The target was an HTH arsR-type domain-containing protein from Planococcaceae, possibly a single domain of it.

Target sequence: MDYIALEQYLKGIGDQNRLRILTYLMHESLCVCELTELLDMTQPAISQHMRKLKTADIVSEEKRGRWTIWSLNVRHPQYPVLIHLLSLLPAPARTVEDLIIEGKKVMCEE

Starting nanobody (VHH) binder, numbered sequentially along the chain: DVQLVESGGGLVQPGGSLRLSCAASESTFRRYATAWYRQGPGEQRELVAVILRNGYGDYADSVKGRFTISRDNAKNMVYLLMSNLRPEDTAVYYCNRIDQGPWGQGTQVTVSS

Co-folded model of the target and the binder:
């Protein structure tokens, strides 16, 4: 990795809301609607962040029917650095299971 | 605070298979992603595979297609099924929570004829 590639990586993660998204993706694969419920952010805002993260190769997407499921890109050379940084942050308060128990609608699977 | 104990290593011939086990002492283990790592002689510890709380597994390129990570949350277990083993897979294998936790003793896997 050179200075240019590292700069692009750090700019990709260097946003407090993207860091919040990444702490959730560290433990669960999630779609946009699940992220909106877990983070209390609007769907357009999350979608914009996911595009930035994908452009920086920080996240991977998988299609399940009409839905896009997001996860961290574990093959990224800086994945170990990312995990270390995310581990300094507060653990996610809730999971998808917690949302289901709370009776919230989550419609991101086929 | 979660203790993880690796087991299932051993000596195997090239092309053989082994199943490694990662046992957790606490039921909260199931709320975290868990990973297998390995460290060969004189090498840095490297990621092998990760499994998320919902069972989604992903792999380093060097093992994809040969290794399978799985979990049994009722038993607080994570497994690594290693198939088509090669001499380059020789290492001490460790499991750990992705986000932290102390390293265990690991389990030695040796692939040699």
């Amino acid at each position: 990795m050179d200075y240019i590639a590292l700069e692009q990586y750090l700019k990709g993660i260097g946003d407090q809301n993207r860091l919040r998204i990444l702490t959730y993706l560290m433990h669960e694969s999630l779609c946009v609607c699940e992220l909106t419920e877990l983070l209390d952010m609007t769907q357009p805002a999350i979608s914009q962040h996911m595009r930035k993260l994908k452009t920086a190769d920080i996240v991977s997407e998988e299609k399940r029917g009409r839905w896009t499921i997001w996860s961290l890109n574990v093959r990224h050379p800086q994945y170990p650095v990312l995990i270390h940084l995310l581990s300094l942050l507060p653990a996610p308060a809730r999971t998808v299971e917690d949302l289901i128990i709370e009776g919230k609608k989550v419609m991101c699977e086929e | 605070d979660v203790q993880l104990v690796e087991s299932g290593g051993g000596l195997v011939q090239p092309g053989g298979s082994l199943r490694l086990s990662c046992a957790a002492s606490e039921s909260t283990f199931r709320r975290y992603a868990t990973a297998w790592y390995r460290q060969g002689p004189g090498e840095q510890r490297e990621l092998v595979a990760v499994i998320l709380r919902n069972g989604y597994g992903d792999y380093a390129d060097s093992v994809k297609g040969r290794f399978t990570i799985s979990r049994d949350n009722a038993k607080n277990m994570v497994y690594l099924l290693m198939s088509n083993l090669r001499p380059e897979d020789t290492a001490v294998y460790y499991c750990n929570r992705i986000d932290q936790g102390p390293w265990g003793q690991g389990t030695q896997v040796t692939v040699s004829s």

None of these binders was made or assayed, and all structures and binding effects are predictions.

The first design, p.Ala33His + p.Asp99Gln, was predicted to reduce affinity greatly. In the starting binder, the backbone of CDR1 Ala33 hydrogen-bonded to target His27, while CDR3 Asp99 lay against target Met26 and His27 and hydrogen-bonded through its backbone to Ser87. The variant could not be placed reliably on the target. Larger side chains may have crowded the region around His27, but neither replacement could be blamed individually.

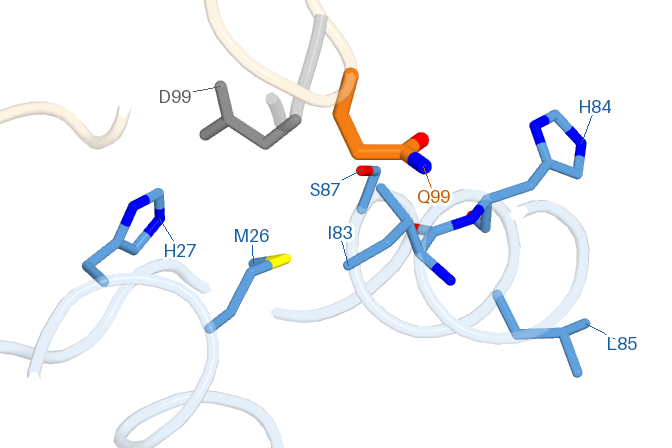
The p.Asp99Gln replacement, laid onto the earlier pose near target Met26, His27 and Ser87, with the old side chain gray, the new one orange and target residues blue. Here and below, any dashes link polar atoms that lie close in one sampled model; only those that persist from model to model count as bonds in the text.

Under p.Asn54Asp + p.Tyr56Lys, both in CDR2, predicted binding improved. Binder Asn54 had hydrogen-bonded to target Ser29. Asp54 kept that bond, added one to the Ser29 backbone and rested against Glu28. Binder Tyr56 had only grazed target Ser29, Glu62 and Ser71, whereas Lys56 formed a salt bridge with Glu62 and leaned on Ser71, both in strands. A carboxylate is a good hydrogen-bond acceptor and lysine complements an acidic neighbor, so either could have helped. This became the working design.

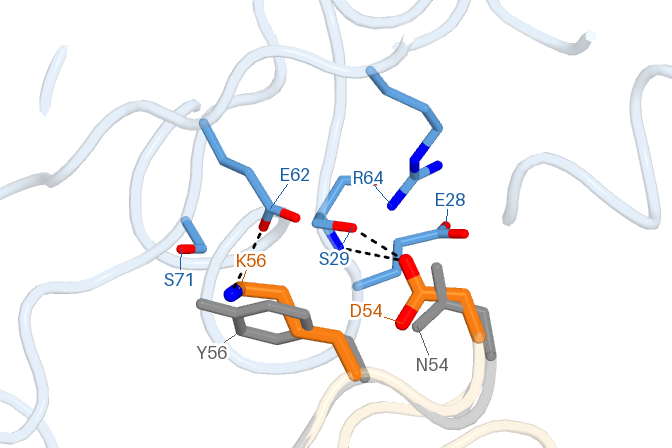
The p.Asn54Asp + p.Tyr56Lys replacements with target Glu28, Ser29, Glu62 and Ser71.

When p.Arg53His was modeled, the complex was strongly destabilized. Arg53, in CDR2, had made a backbone-to-backbone hydrogen bond with target His27, lain along Glu28 and Thr95, and formed salt bridges with Glu28 and Glu97. With histidine, no dependable binding mode emerged. Its rigid, polar ring may have fitted poorly where a flexible chain had been.

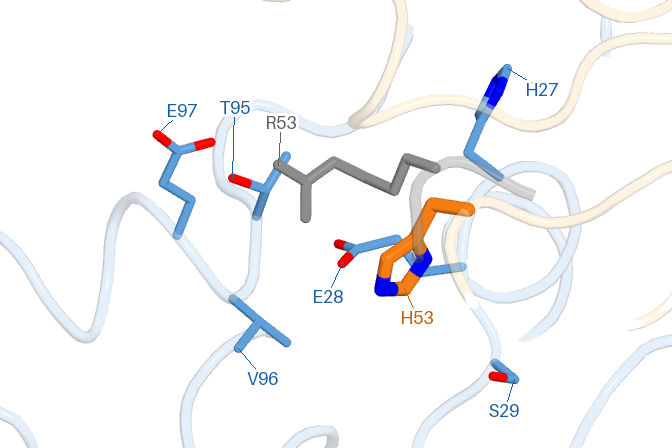
The p.Arg53His replacement with target His27, Glu28, Thr95 and Glu97.

As far as predicted binding went, p.Ala33Val was highly detrimental. Binder Ala33 held target His27 through its backbone, which valine could do in principle, yet the variant had no trustworthy pose. Such a close approach probably left little room for a branched side chain, which would also fit the earlier result with histidine here.

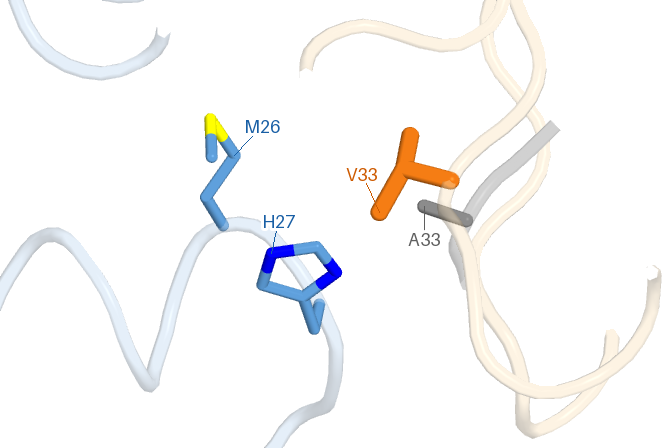
The p.Ala33Val replacement with target Met26 and His27.

The binder bearing p.Arg31His + p.Asp58Gly was expected to engage the target far less tightly than the working design. CDR1 Arg31 had formed a salt bridge with target Asp98, and CDR2 Asp58 had formed one with target Arg75 while touching Val74. The variant's position on the target was uncertain. Mostly neutral histidine and side-chain-free glycine would be poor substitutes in these charge pairs, though their effects were not separated.

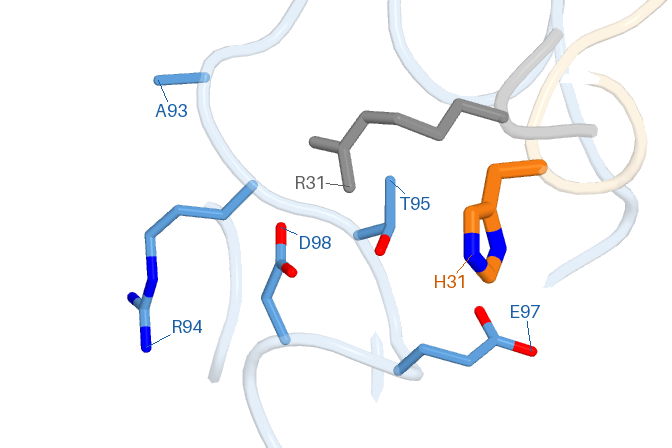
The p.Arg31His replacement with target Thr95, Glu97 and Asp98.

The p.Arg53Gly variant was computed to reduce affinity. Binder Gly53 retained the backbone bond to target His27 but lost arginine's contact with Glu28 and Thr95 and its salt bridges with Glu28 and Glu97. Glycine offered nothing in exchange, and may also have loosened the CDR2 loop.

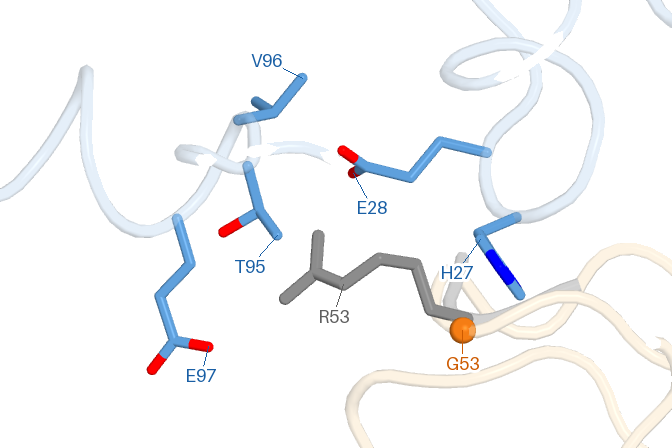
The p.Arg53Gly replacement with target His27, Glu28, Thr95 and Glu97.

Predicted binding under p.Arg53Asp was severely impaired, and no reliable complex was obtained. Aspartate would bring a negative charge toward target Glu28 and Glu97, the former partners of binder Arg53. Repulsion was a likely reason that it fared worse than glycine.

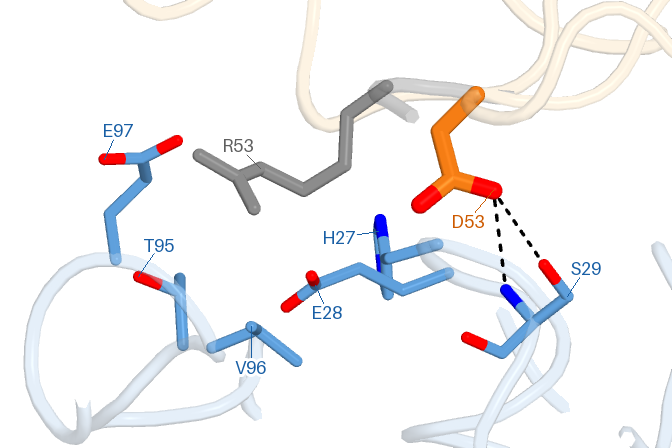
The p.Arg53Asp replacement with target His27, Glu28 and Glu97.

Modeling p.Leu52Ile + p.Asp58Glu left the complex greatly destabilized. CDR2 Leu52 had nestled against the target loop of His27, Glu28 and Ser29, and binder Asp58 had contacted Val74 and paired with Arg75. The variant found no convincing placement. Both replacements conserved chemistry, so the trouble may have been geometric: isoleucine branches closer to the backbone, and glutamate carries its charge farther out. The working design still contained only p.Asn54Asp + p.Tyr56Lys.

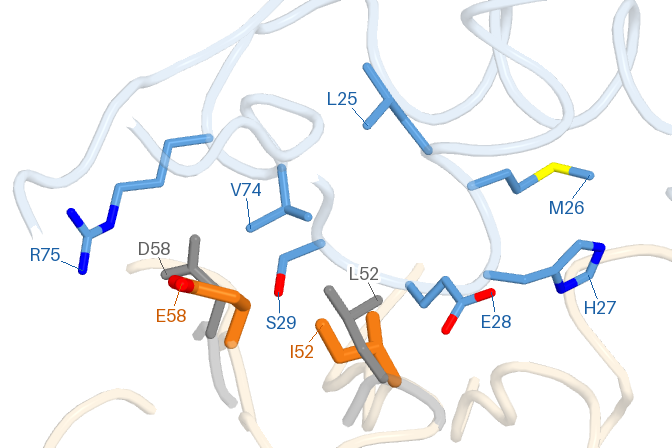
The p.Leu52Ile + p.Asp58Glu replacements with target His27, Glu28, Ser29, Val74 and Arg75.

For predicted binding, p.Arg31Ser + p.Arg53Val was detrimental. Binder Ser31 lost the salt bridge with target Asp98 and only brushed His27. Binder Val53 kept the backbone bond to His27 and rested against that residue, but gave up arginine's contacts with Glu28, Thr95 and Glu97. The design had thus removed two positive side chains facing an acidic surface, and this result alone could not show which mattered.

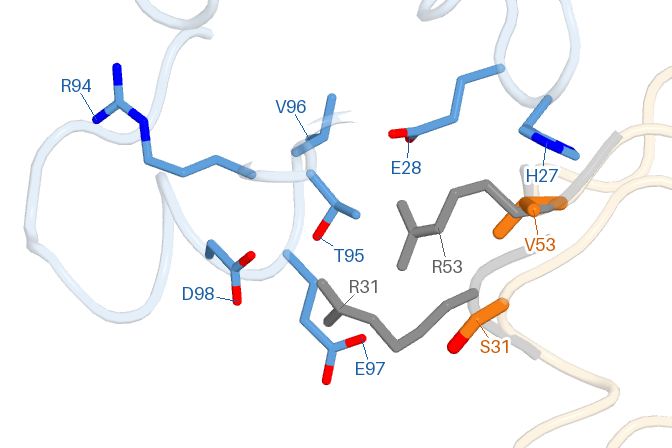
The p.Arg31Ser + p.Arg53Val replacements with target His27, Glu28, Glu97 and Asp98.

The binder bearing p.Arg53Val alone was predicted to engage the target more tightly than the working design. Val53 itself kept only the backbone bond to target His27, but the CDR1 contacts rearranged. Binder Arg30 formed salt bridges with target Glu97 and Asp98, and binder Arg31 left Asp98 to hydrogen-bond with the backbone of Pro92.

Removing Arg53 may have freed the acidic patch for Arg30. Since glycine and aspartate had not helped, a nonpolar side chain supporting the loop seemed to be needed too. The comparison also traced the preceding design's loss to p.Arg31Ser. Val53 was carried forward.

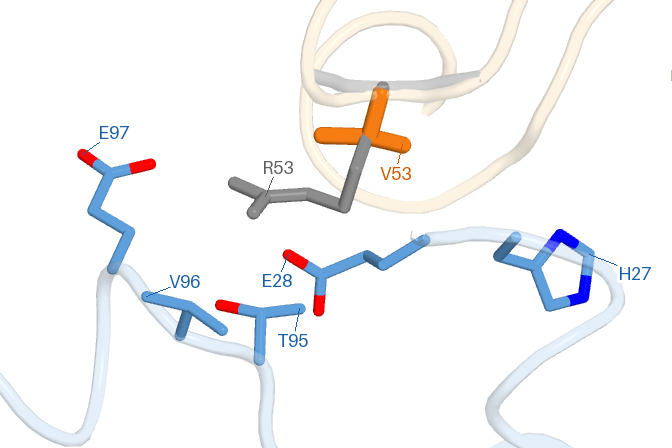
The p.Arg53Val replacement with target His27, Glu28, Thr95 and Glu97.

In the modeled complex, p.Val53Leu + p.Tyr59Ser was an affinity-enhancing change. Binder Leu53 kept the backbone bond and reached far enough to lie against target His27, Glu28 and Thr95. In CDR2, Tyr59 had hardly touched target Arg75, whereas Ser59 hydrogen-bonded to it through the backbone. Framework Lys64 also met Arg75, while CDR3 Ile98 lost contact with target Tyr79. Leucine plausibly filled space without competing for the acidic patch, although the credit could not be divided. Both replacements entered the working design.

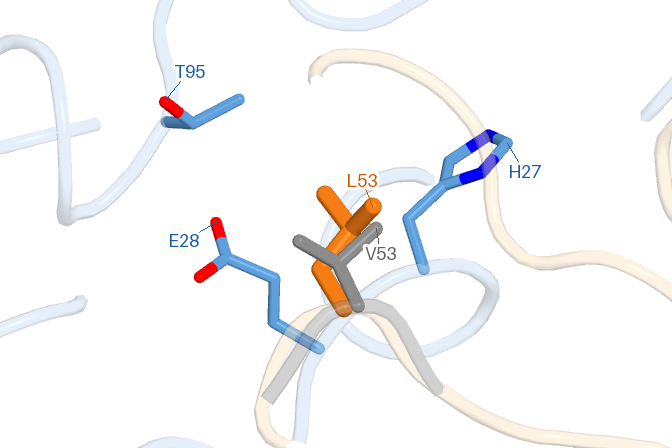
The p.Val53Leu replacement with target His27, Glu28 and Thr95.

Under the reversion p.Leu53Arg, computed binding was greatly impaired. Binder Arg53 recovered its salt bridges with target Glu28 and Glu97 and kept the His27 backbone bond, but no longer packed against His27. Meanwhile, binder Arg30 lost target Asp98, Arg31 lost Pro92, and Asp54 shifted its packing from Ser29 to Glu28. Attractive local salt bridges apparently came at the expense of a better CDR1 arrangement, and Leu53 stayed.

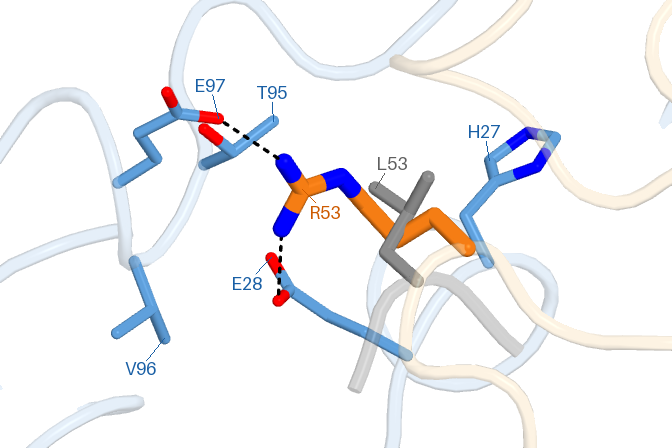
The p.Leu53Arg replacement with target His27, Glu28, Thr95 and Glu97.

When p.Ser59Asp + p.Ile98Met was modeled, the stability of the complex was essentially unaffected. Binder Asp59 added a salt bridge to its backbone bond with target Arg75, and Met98 added His27 to isoleucine's contacts with Met26 and Ile83. Binder Tyr32, Asp99 and Gln100 gained contacts with target Ala91, His84 and Leu89, respectively. However, Asp99 came away from Met26 and His27, and Asp54 fitted less closely against Ser29. Gains and losses may have canceled, and neither replacement was kept.

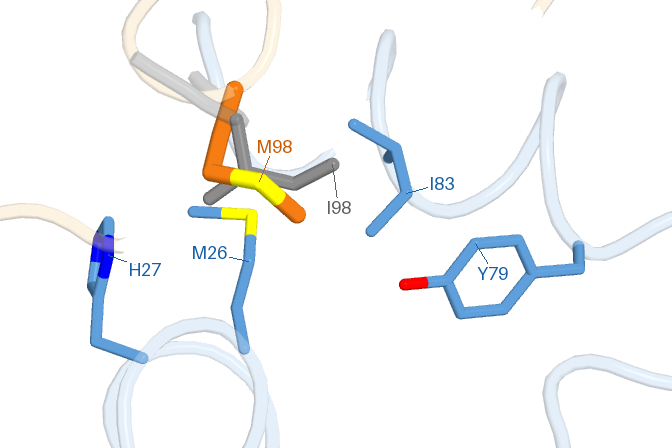
The p.Ile98Met replacement with target Met26, His27, Tyr79 and Ile83.

The combination p.Leu53Arg + p.Gln100Thr was strongly detrimental to predicted binding. CDR3 position 100 made no lasting target contact as either glutamine or threonine. Binder Arg53 again paired with target Glu28 and Glu97, while binder Arg30 lost Glu97 and Asp98 and Arg31 lost Pro92. New contacts, including binder Ile98 with target Tyr79 and Asp99 with His27, did not compensate. The resemblance to p.Leu53Arg alone pointed to arginine as the main cause.

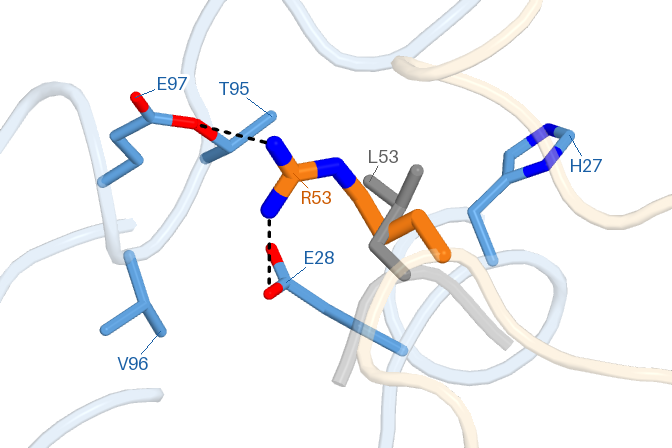
The p.Leu53Arg replacement with target His27, Glu28, Thr95 and Glu97.

The binder bearing p.Arg30Tyr + p.Asp54Gln was expected to hold the target much less tightly than the working design, and its pose could not be settled. Tyrosine could not reproduce binder Arg30's salt bridges with target Glu97 and Asp98. Glutamine, longer and uncharged, may have disrupted binder Asp54's close hydrogen bonding to the side chain and backbone of target Ser29. Either change might have been enough.

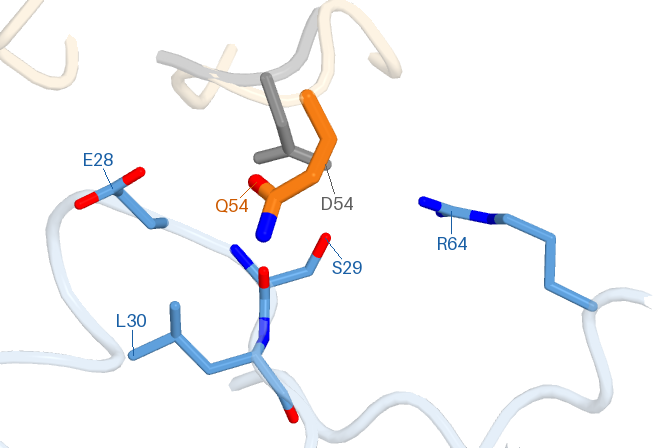
The p.Asp54Gln replacement, laid onto the earlier pose near target Glu28, Ser29 and Arg64.

The p.Asp99Lys variant was predicted to lower affinity. Binder Asp99 had sat against target Met26, His27 and Ser87, with a backbone hydrogen bond to Ser87, whereas Lys99 made only glancing contact with Ser87. Binder Tyr32 gained target Ala91, but Asp54 lost its snug fit on Ser29. The long, positive side chain seemed unsuited to a site that accommodated a short, acidic one.

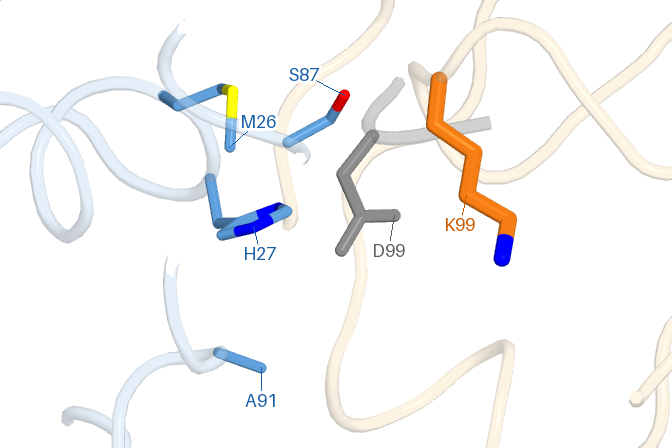
The p.Asp99Lys replacement with target Met26, His27, Ser87 and Ala91.

Modeled binding under p.Asp54Ser + p.Asp99Leu was heavily impaired. Binder Ser54 still hydrogen-bonded to target Ser29 but lost the bond to its backbone and the close packing. Binder Leu99 lay against target Ile83 and His84 instead of Met26, His27 and Ser87, and the backbone bond to Ser87 disappeared. The new nonpolar contact apparently could not make up for weakening both loops.

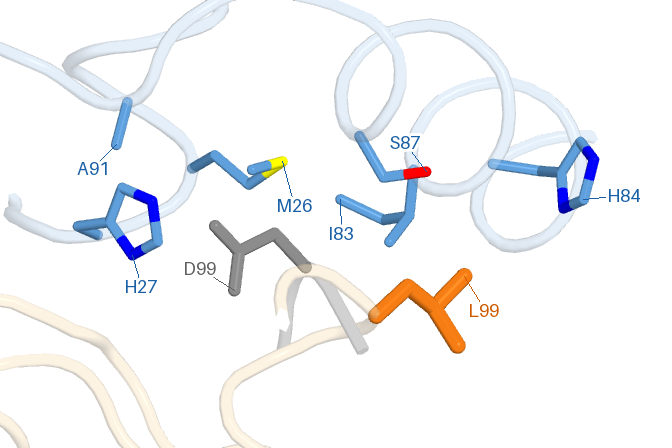
The p.Asp99Leu replacement with target Met26, His27, Ile83, His84 and Ser87.

With p.Ile98Val modeled, the complex was about as stable as before. Binder Val98 touched target Met26 and Ile83 as isoleucine had, and CDR2 Val50 gained contact with target Tyr79. This hydrophobic patch on the target's helices seemed to tolerate a slightly smaller side chain. With no clear gain, Ile98 was retained.

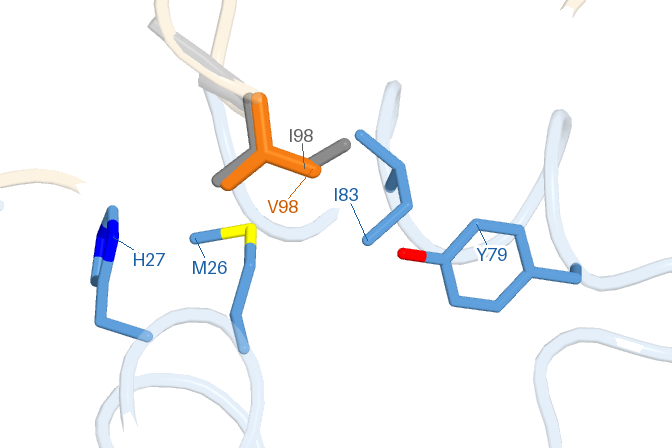
The p.Ile98Val replacement with target Met26, Tyr79 and Ile83.

As for p.Leu53Gly + p.Ile98Pro, it was predicted to be highly detrimental. Binder Gly53 made no persistent contact, losing even the backbone bond to target His27, and Pro98 kept Ile83 but lost Met26. The binder shifted on the target, separating its Arg30 from Glu97 and Asp98 and its Arg31 from Pro92. Glycine's flexibility and proline's backbone constraint may each have disturbed the loops.

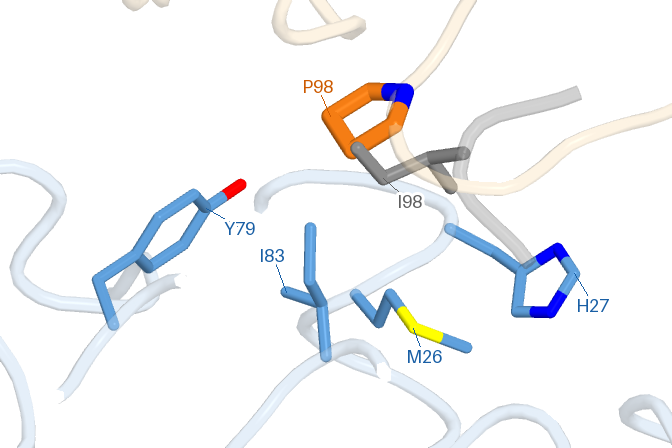
The p.Ile98Pro replacement with target Met26, His27, Tyr79 and Ile83.

The best design overall carried p.Arg53Leu + p.Asn54Asp + p.Tyr56Lys + p.Tyr59Ser relative to the start. It was predicted to bind far better than the starting nanobody, and its interface was modeled with confidence.

Final sequence: DVQLVESGGGLVQPGGSLRLSCAASESTFRRYATAWYRQGPGEQRELVAVILLDGKGDSADSVKGRFTISRDNAKNMVYLLMSNLRPEDTAVYYCNRIDQGPWGQGTQVTVSS

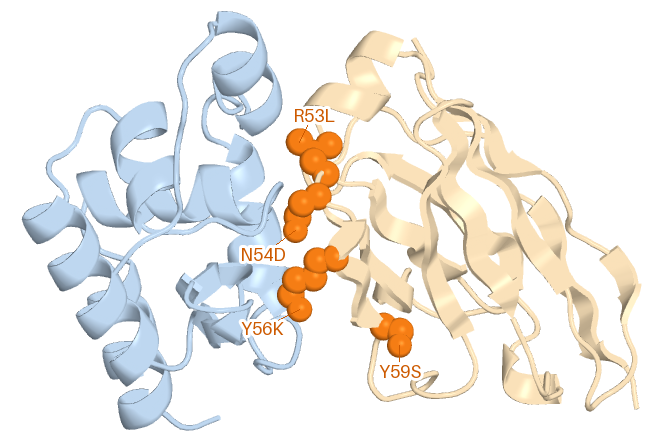
The whole final complex, with the target pale blue, the binder pale orange and side chains that differ from the start as orange spheres.

The predictions favored a binder built around the target's His27, Glu28 and Ser29 loop. Binder Tyr32, Ala33, Leu52 and Leu53 surrounded His27, with backbone hydrogen bonds from positions 33 and 53. Position 33 appeared to need a small side chain. Position 53 did best with an aliphatic one, leucine or valine, and worse with arginine, histidine, aspartate or glycine. The short acceptor Asp54 suited target Ser29.

On either side, the models favored complementary charges: binder Arg30 at target Glu97 and Asp98, with Arg31 reaching the Pro92 backbone, and binder Asp58 and framework Asp61 at target Arg75. Binder Ser59 also held Arg75 through its backbone, though Lys64 remained a like charge nearby. Binder Lys56 rested on target Ser71, but its salt bridge with Glu62 was absent from the final model.

Nonpolar contacts completed the interface, with binder Leu47 on target Tyr79, Val50 on Val74, and Ile98 on Met26 and Ile83. Position 98 tolerated valine and, in a paired design, methionine, while position 99 favored aspartate beside target Met26, His27 and Ser87. The predictions argued against bulk at binder position 33, lysine at 99, removing Arg31, and an arginine at 53 whose salt bridges came at the cost of CDR1's contacts. Replacements of Arg30, Leu52 and Asp58 also looked risky, although they were tried only in pairs.